The target is ferrous iron transport protein A from Eubacteriales.

Target sequence: MPLTMVNEGMQVVLLKINEEKKLKKRLQDLGLFDGVKFDVISNDMRGPFIINVMGSKLVLDRGTAQKIIVREAR

Starting nanobody, numbered sequentially along the chain: EVQLVESGGGLVQAGGSLRLSCAASGRTGSILIMGWFRQAPGKERTFVARIVVSSGSTYYADSVKGRFTISRDNAKNTVYLQMNSLKPEDTAIYYCAAQARTRRGEMDQYWGQGTQVTVSS

Predicted complex (target, then binder):
């Protein structure tokens, strides 16, 4: 499911990035590879989308977050 | 499976420097991210720095930016943390961490045993 559909406080696993090669590379350089686990810190419908990847917080615009496909971590 | 062993901790005066090392063994080719965390007495483990193996991109906690540098020696599967301008608040157990793919393609996180860093003033 798109990352934008995940509630705050949930841990997810990245499945794929639905985007052009350039954005995908930029996100991978930030540590977002398929199979990486991360936490959703903030999902305010009108504010920034914030995640925690290996203890560092990343701010994503919602358009970018919608292109990140995840599953909930077991 | 990935094993991580830290070294280089010790006692140092404020303003001094230390270099930590983390040697990875096992399925090292499956490692995508390596990093350092620290845990001060009575506190939760917090992020210090990470390096993305494929690109060499680095990221730091705000509290260590400009003072700490993470680097990697590809040939030795070893990550380093150069710590300069050390402060008493840097006192902690420093843990190496790696994110690596399992044989099933999932990502797991692996931890070392930790190395003590003590900064006296």
């Amino acid at each position: 499911m798109p990352l934008t559909m995940v509630n705050e406080g949930m841990q997810v696993v990245l499945l794929k990035i639905n985007e052009e090669k350039k954005l995908k590379k930029r996100l991978q350089d930030l540590g977002l590879f398929d199979g990486v686990k991360f936490d959703v810190i903030s999902n305010d419908m009108r504010g920034p989308f914030i995640i925690n990847v290996m203890g560092s917080k990343l701010v994503l615009d919602r358009g970018t977050a919608q292109k990140i496909i995840v599953r909930e971590a077991r | 499976e990935v094993q991580l062993v830290e070294s280089g901790g010790g006692l140092v005066q404020a303003g001094g420097s230390l270099r930590l090392s983390c040697a990875a063994s096992g399925r090292t080719g499956s490692i995508l991210i390596m990093g350092w965390f620290r845990q001060a007495p009575g506190k939760e483990r917090t992020f210090v720095a990470r390096i993305v193996v494929s690109s060499g991109s680095t990221y730091y906690a705000d509290s260590v930016k400009g003072r700490f540098t993470i680097s990697r020696d590809n040939a030795k599967n070893t990550v380093y943390l150069q710590m300069n301008s050390l402060k008493p608040e840097d006192t902690a157990i420093y843990y190496c961490a790696a994110q690596a793919r399992t044989r099933r393609g999932e990502m797991d996180q692996y931890w070392g045993q930790g190395t003590q860093v003590t900064v006296s003033s």

None of these binders has been made or tested, so every structure and binding effect is a prediction.

Problem: The binder's Asp108, in CDR3, has no lasting contact with the target. What does Asp108His do?

Solution: Predicted affinity is essentially unchanged, and the starting design stays. Histidine makes no lasting contact either, which may be why losing the charge matters little.

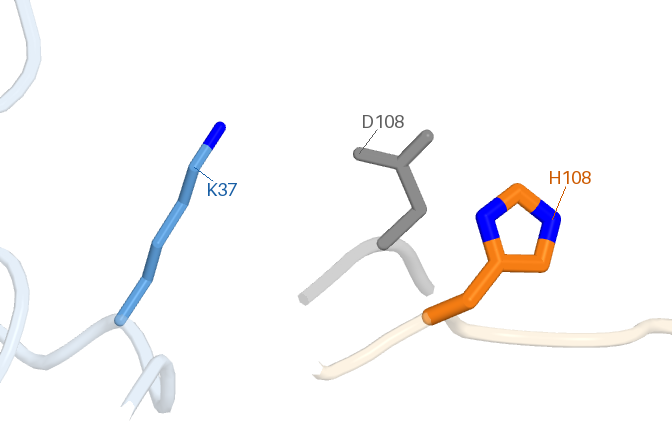
Asp108His near the target's Lys37, with the old side chain gray, the new one orange and target residues blue. Only one of the repeated predictions is pictured each time, with dashes for its possible hydrogen bonds; a bond that most other predictions lack is treated as absent in the text.

Problem: The binder's CDR3 residue Ala97 only grazes the target's Met54. How does Ala97Met fare?

Solution: Predicted affinity increases, and the edit is kept. Methionine also just brushes Met54, so the contacts do not explain the gain.

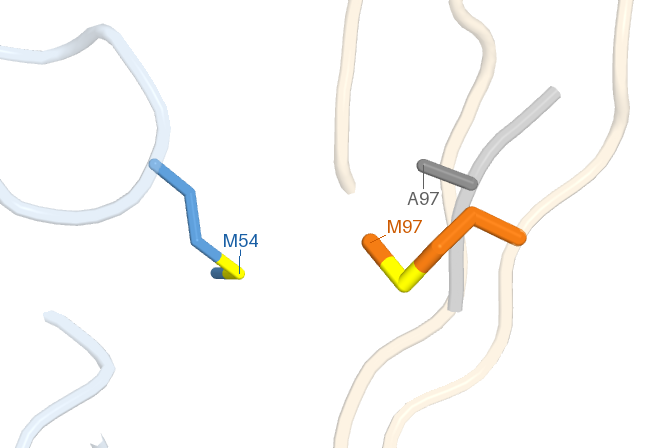
Ala97Met with the target's Met54.

Problem: In the binder's CDR2, Ser55 hydrogen-bonds to the target's Asp29, and Ser57 grazes it. The binder's Tyr59 bonds to that residue's backbone and rests against the target's Leu30. What follows from Ser55His, Ser57Met and Tyr59Phe together?

Solution: Predicted affinity decreases sharply, and all three are dropped. No reliable binding arrangement emerges. Losing three hydroxyl groups and adding bulk near Asp29 could be responsible, but no one edit can be blamed.

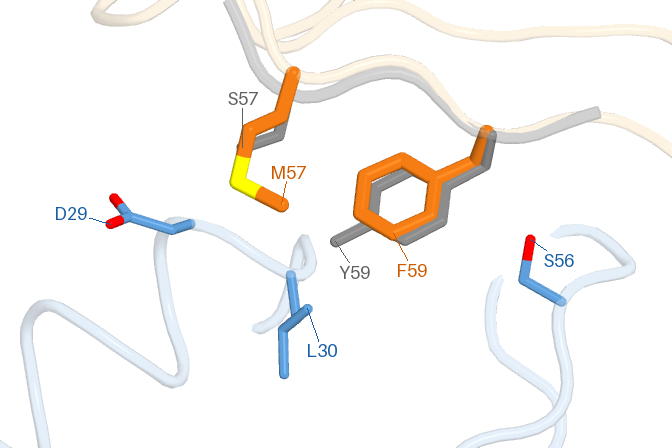
Tyr59Phe and Ser57Met with the target's Asp29, Leu30 and Ser56.

Problem: Gln109, in the binder's CDR3, makes no persistent contact with the target. What happens with Gln109Met?

Solution: The edit is discarded because predicted affinity decreases. The new methionine reaches the target's Met54, and the binder's Val52 gains contact with the target's Asp29. These additions do not explain the loss, but they show that more contact need not mean a better design.

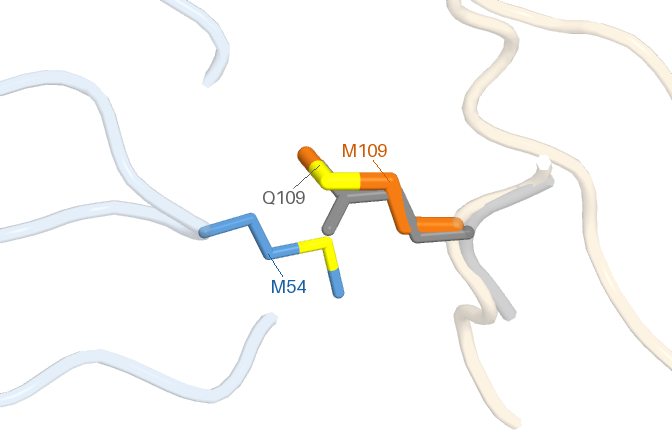
Gln109Met with the target's Met54, the old binder overlaid on the new pose.

Problem: The binder's Val52, in CDR2, lies against the target's Phe33. What is the effect of Val52Asn?

Solution: Predicted affinity holds about level, so the best design so far keeps valine. Asparagine trades Phe33 for contact with the target's Asp29 and a hydrogen bond to its Gln28 backbone. The binder's Ser57 and Met107 gain contacts, while its Tyr59 loses the bond to Asp29. Gains and losses plausibly cancel.

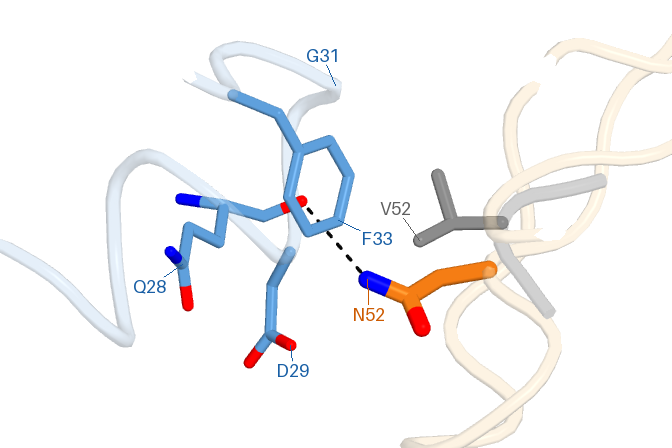
Val52Asn with the target's Gln28, Asp29, Gly31 and Phe33.

Problem: In CDR1, the binder's Ile33 nestles against the target's Gly31, Phe33 and Met54. How does Ile33Trp compare?

Solution: A large decrease in predicted affinity rules it out. The complex cannot be modelled with confidence. Tryptophan's double ring is probably too big for a space that isoleucine already fills.

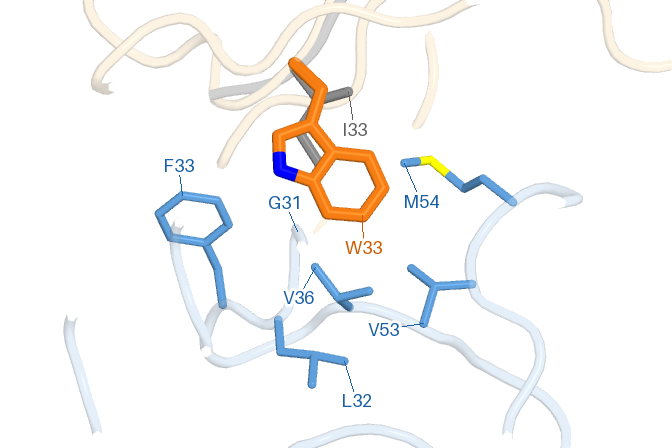
Ile33Trp, overlaid on the earlier pose, with the target's Gly31, Phe33 and Met54.

Problem: The binder's CDR2 residue Ser55 hydrogen-bonds to the target's Asp29. What does Ser55Lys do?

Solution: Predicted affinity decreases, and serine stays. Although lysine could in principle pair with aspartate, no dependable pose is found. A short hydrogen-bond donor may fit here better than a long one, consistent with the earlier round that included histidine.

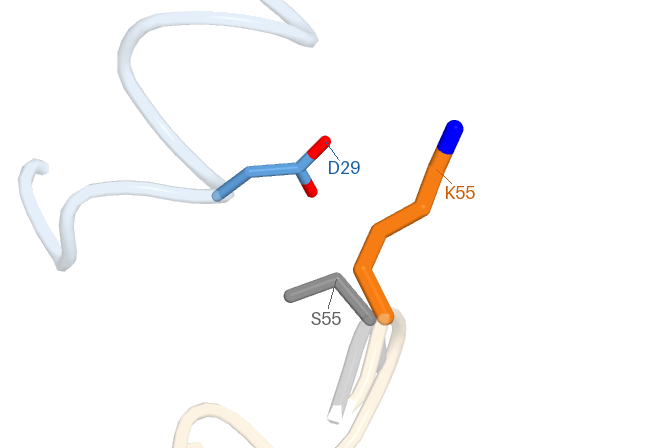
Ser55Lys with the target's Asp29.

Problem: The binder's Val53 in CDR2 and Gly105 in CDR3 have no lasting target contacts, while its Met107 in CDR3 lies on the target's Gly35 and Val36. What comes of combining Val53Leu, Gly105Leu and Met107Ile?

Solution: Predicted affinity increases, and all three carry forward. The binder's Leu105 now meets the target's Leu15 and Asp34, Ile107 preserves methionine's contacts, and Leu53 stays off the interface. The binder's Ile33 loses touch with the target's Gly31. Extra nonpolar coverage by CDR3 is a plausible benefit, though this round cannot separate the edits.

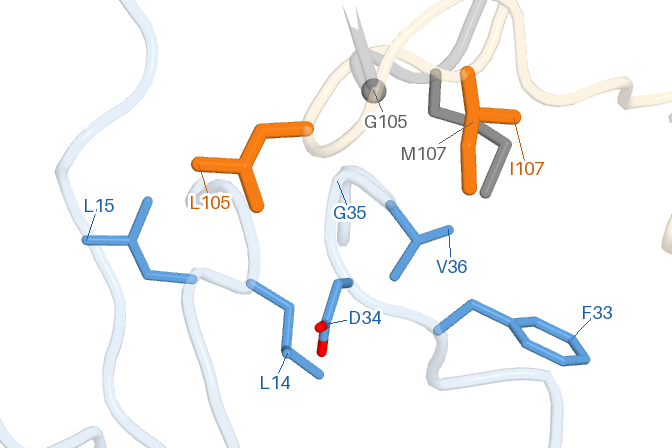
Met107Ile and Gly105Leu with the target's Leu15, Asp34, Gly35 and Val36.

Problem: The binder's Tyr59, in CDR2, touches the target's Leu30 and hydrogen-bonds to its Asp29 backbone. What is the result of Tyr59Glu?

Solution: Tyrosine is retained, as predicted affinity decreases. Glutamate only skims the target's Leu30 and Ser56, and the binder's Arg50 loses its bond to Ser56, although the binder's Ile33, Phe47 and Val52 gain contacts. A negative charge probably sits poorly beside a leucine and near an aspartate.

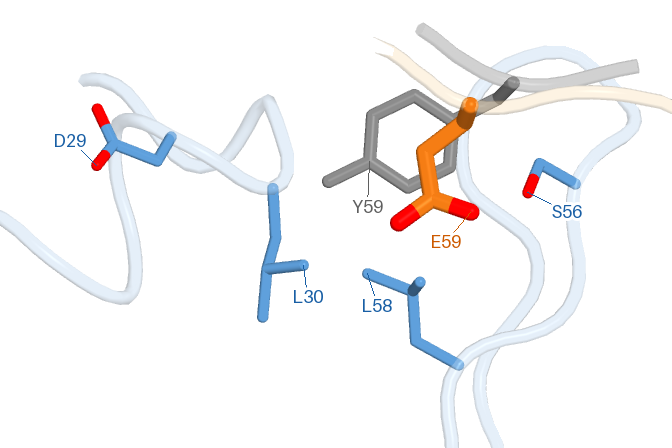
Tyr59Glu with the target's Asp29, Leu30, Ser56 and Leu58.

Problem: Ile107, in the binder's CDR3, covers the target's Gly35 and Val36. How does Ile107Arg fare?

Solution: Predicted affinity decreases steeply, and the edit is rejected. Arginine finds no stable contact and the binder shifts. Some new contacts form, but its Ile33 leaves the target's Phe33 and its Leu105 leaves the target's Leu15. This patch seems to suit nonpolar side chains such as methionine and isoleucine.

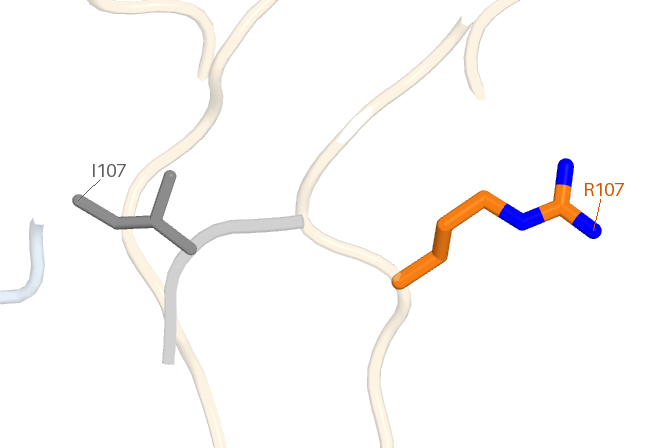
Ile107Arg, with the old binder overlaid on the new pose and no target residue near enough to draw.

Problem: The binder's Leu32 in CDR1 touches the target's Phe33, and its Ser57 in CDR2 grazes the target's Asp29. Its Arg50, also in CDR2, contacts the target's Met54 and hydrogen-bonds to the target's Ser56 and Leu30 and Val53 backbones. What do Leu32Ser, Arg50Glu and Ser57Asp do together?

Solution: There is a large decrease in predicted affinity, and none is kept. No trustworthy pose results. The set removes a nonpolar contact and arginine's hydrogen-bond donors while adding two acids near Asp29, any of which might hurt.

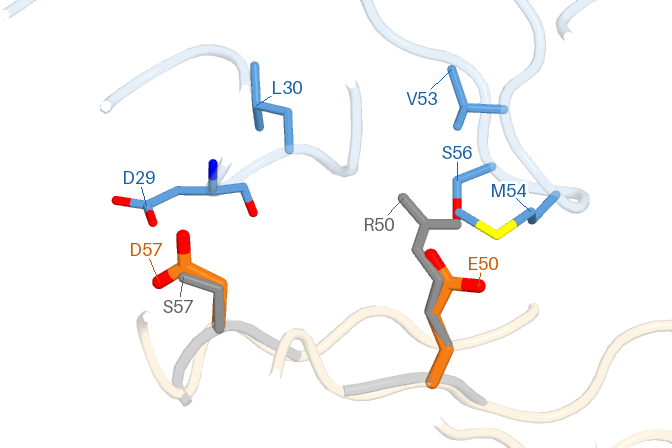
Arg50Glu and Ser57Asp, overlaid on the earlier pose, with the target's Asp29, Leu30, Val53, Met54 and Ser56.

Problem: The binder's Leu32, in CDR1, rests on the target's Phe33. What happens with Leu32Tyr?

Solution: Predicted affinity decreases greatly, so leucine remains. The binder's placement becomes uncertain. Aromatic rings can stack, but a rigid tyrosine may not fit where branched leucine does.

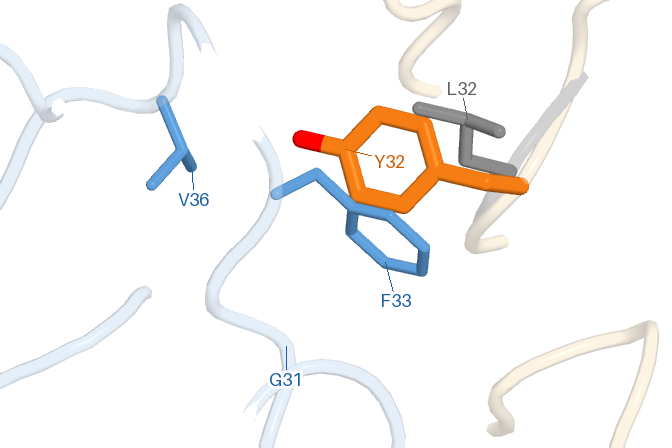
Leu32Tyr, overlaid on the earlier pose, with the target's Gly31, Phe33 and Val36.

Problem: The binder's CDR3 residue Thr102 has no steady hold on the target. What does Thr102Val do?

Solution: Predicted affinity increases, making this the best design so far. Valine makes no lasting contact either. Elsewhere, the binder's Ile33, Phe47 and Val52 gain contact with the target's Gly31, Ser56 and Asp29 respectively, while its Tyr59 loses the bond to Asp29. The benefit may be indirect, perhaps through loop shape.

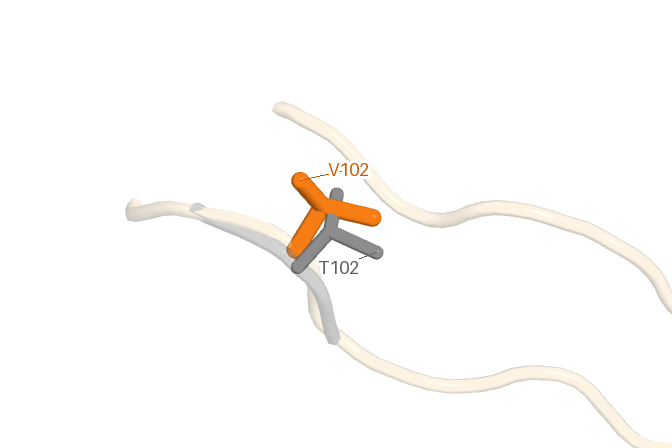
Thr102Val, with no target residue near enough to draw.

Problem: In CDR2, the binder's Tyr59 now lies against the target's Ser56 and Leu58 and hydrogen-bonds to its Lys57 backbone. How does Tyr59Glu fare in this setting?

Solution: Again predicted affinity decreases and the edit is dropped. Glutamate merely brushes the target's Leu30, Ser56 and Leu58. The binder's Ser57 gains a bond to the target's Asp29 backbone, but its Arg50 again loses the one to Ser56. The acid may be disturbing that arginine.

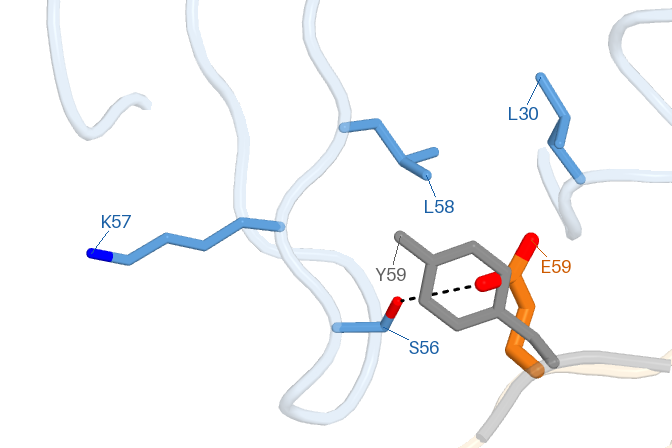
Tyr59Glu with the target's Leu30, Ser56, Lys57 and Leu58.

Problem: The binder's Leu32 still meets the target's Phe33 from CDR1. What is the effect of Leu32Phe?

Solution: The decrease in predicted affinity is large, and leucine stays. Phenylalanine touches the target's Phe33 and Val36, but the binder's neighboring Ile33 loses the target's Gly31. Since tyrosine also fares badly, the bulky ring is a likelier problem than tyrosine's hydroxyl.

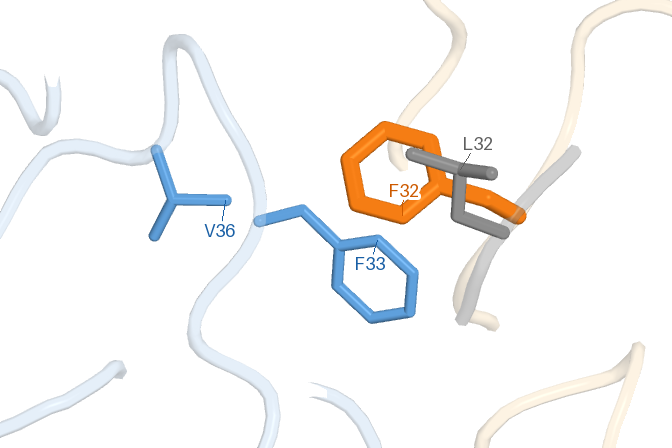
Leu32Phe with the target's Phe33 and Val36.

Problem: The binder's CDR2 residue Tyr59 contacts the target's Ser56 and Leu58 and bonds to its Lys57 backbone. What comes of Tyr59Val?

Solution: Predicted affinity increases, and valine is adopted. It only grazes the target's Leu30 and Ser56, while the binder's Ser57 gains a hydrogen bond to the target's Asp29 backbone. Glutamate allows that bond too, but valine also preserves the bond from the binder's Arg50 to Ser56. A small, uncharged residue may let both neighbors engage.

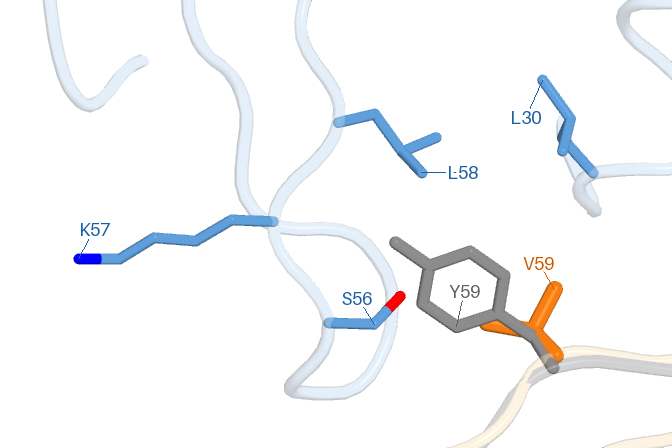
Tyr59Val with the target's Leu30, Ser56, Lys57 and Leu58.

Problem: The binder's Ser57, in CDR2, now presses against the target's Asp29 and hydrogen-bonds to its backbone. What does Ser57Asp do alone?

Solution: Predicted affinity decreases markedly, so serine is kept. The new aspartate touches the target's Leu30 instead. The binder's Ser55 and Val59 gain contacts, but its Phe47 loses the target's Ser56, and its Arg50 loses bonds to the target's Val53 and Ser56. Repulsion from Asp29 probably unsettles this region.

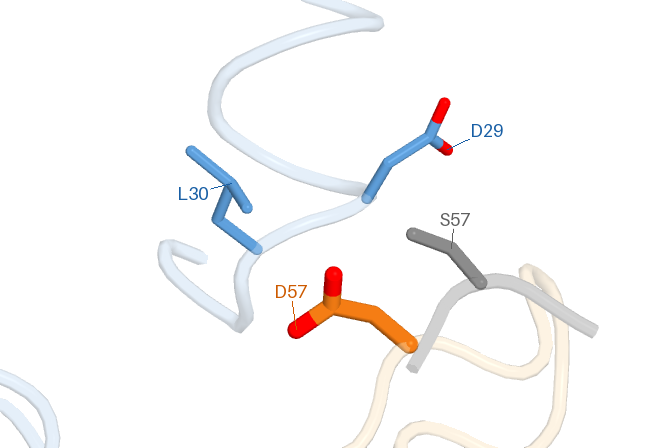
Ser57Asp with the target's Asp29 and Leu30.

Problem: Val59, in the binder's CDR2, lightly touches the target's Leu30 and Ser56. How does Val59Phe compare?

Solution: Valine stays, because predicted affinity decreases substantially. The ring lies against the target's Leu30 and Leu58, but the binder's Ser57 loses its bond to the target's Asp29 backbone. That bond is also absent with tyrosine, suggesting that a ring here keeps the loop from settling.

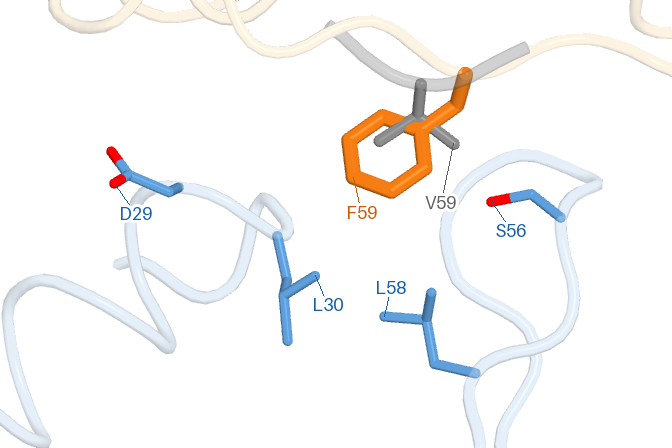
Val59Phe with the target's Asp29, Leu30, Ser56 and Leu58.

Problem: From CDR2, the binder's Arg50 touches the target's Met54 and hydrogen-bonds to the target's Ser56 and Leu30 and Val53 backbones. What follows from Arg50Asn?

Solution: Predicted affinity decreases sharply, and arginine is retained. Asparagine makes none of those bonds and only grazes Met54. The binder's Leu105 and Ile107 gain contacts, but its Ile33, Phe47 and Ser55 each lose one. Asparagine, like the earlier glutamate, probably lacks the reach and multiple donors needed to bridge these sites.

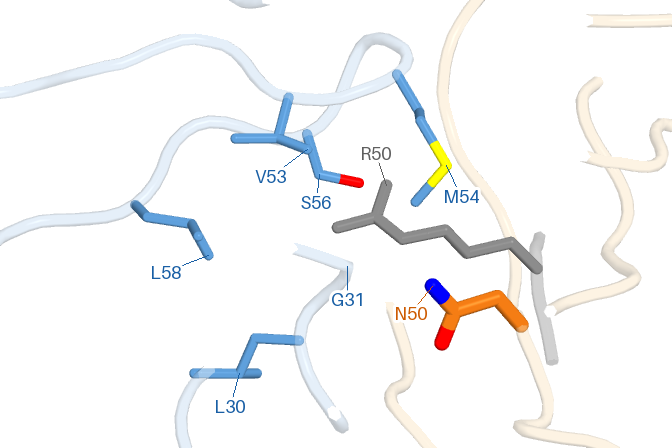
Arg50Asn with the target's Leu30, Val53, Met54 and Ser56.

The best design overall carries Val53Leu, Tyr59Val, Ala97Met, Thr102Val, Gly105Leu and Met107Ile. Its interface is modelled with confidence, and its predicted affinity is far higher than the starting design's.

Final sequence: EVQLVESGGGLVQAGGSLRLSCAASGRTGSILIMGWFRQAPGKERTFVARIVLSSGSTVYADSVKGRFTISRDNAKNTVYLQMNSLKPEDTAIYYCMAQARVRRLEIDQYWGQGTQVTVSS

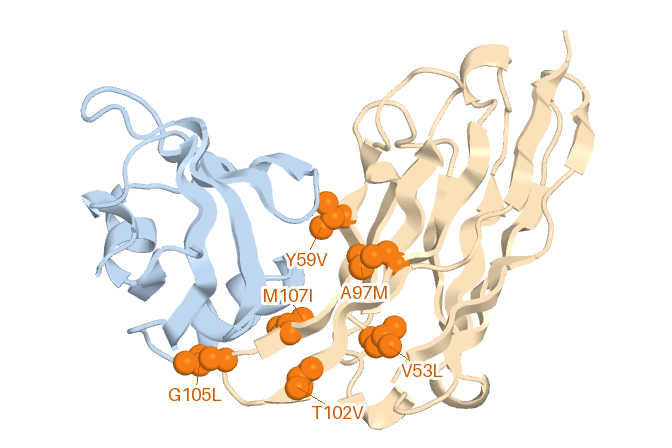
The final complex, with the target pale blue, the binder pale orange and side chains that differ from the start as orange spheres.

Against this target, the predictions favor nonpolar, nonaromatic side chains at binder positions 32, 33 and 107. Leu32 and Ile33 meet the target's Phe33, and Ile107 covers its Gly35 and Val36. The binder's Leu105 extends this coverage to the target's Leu15, though it is never tried alone. The binder's Ile33, Phe37, Phe47 and Gln99 gather around the target's Met54.

On the polar side, the predictions favor arginine at binder position 50 to bridge target backbone and Ser56, and small serines at 55 and 57 to bond with the target's Asp29. They also prefer a compact valine at binder position 59, and methionine at 97 and valine at 102 despite little or no direct contact. They disfavor rings at binder positions 32, 33 and 59, acids at 57 and 59, lysine at 55, arginine at 107, methionine at 109 and a shorter side chain at 50.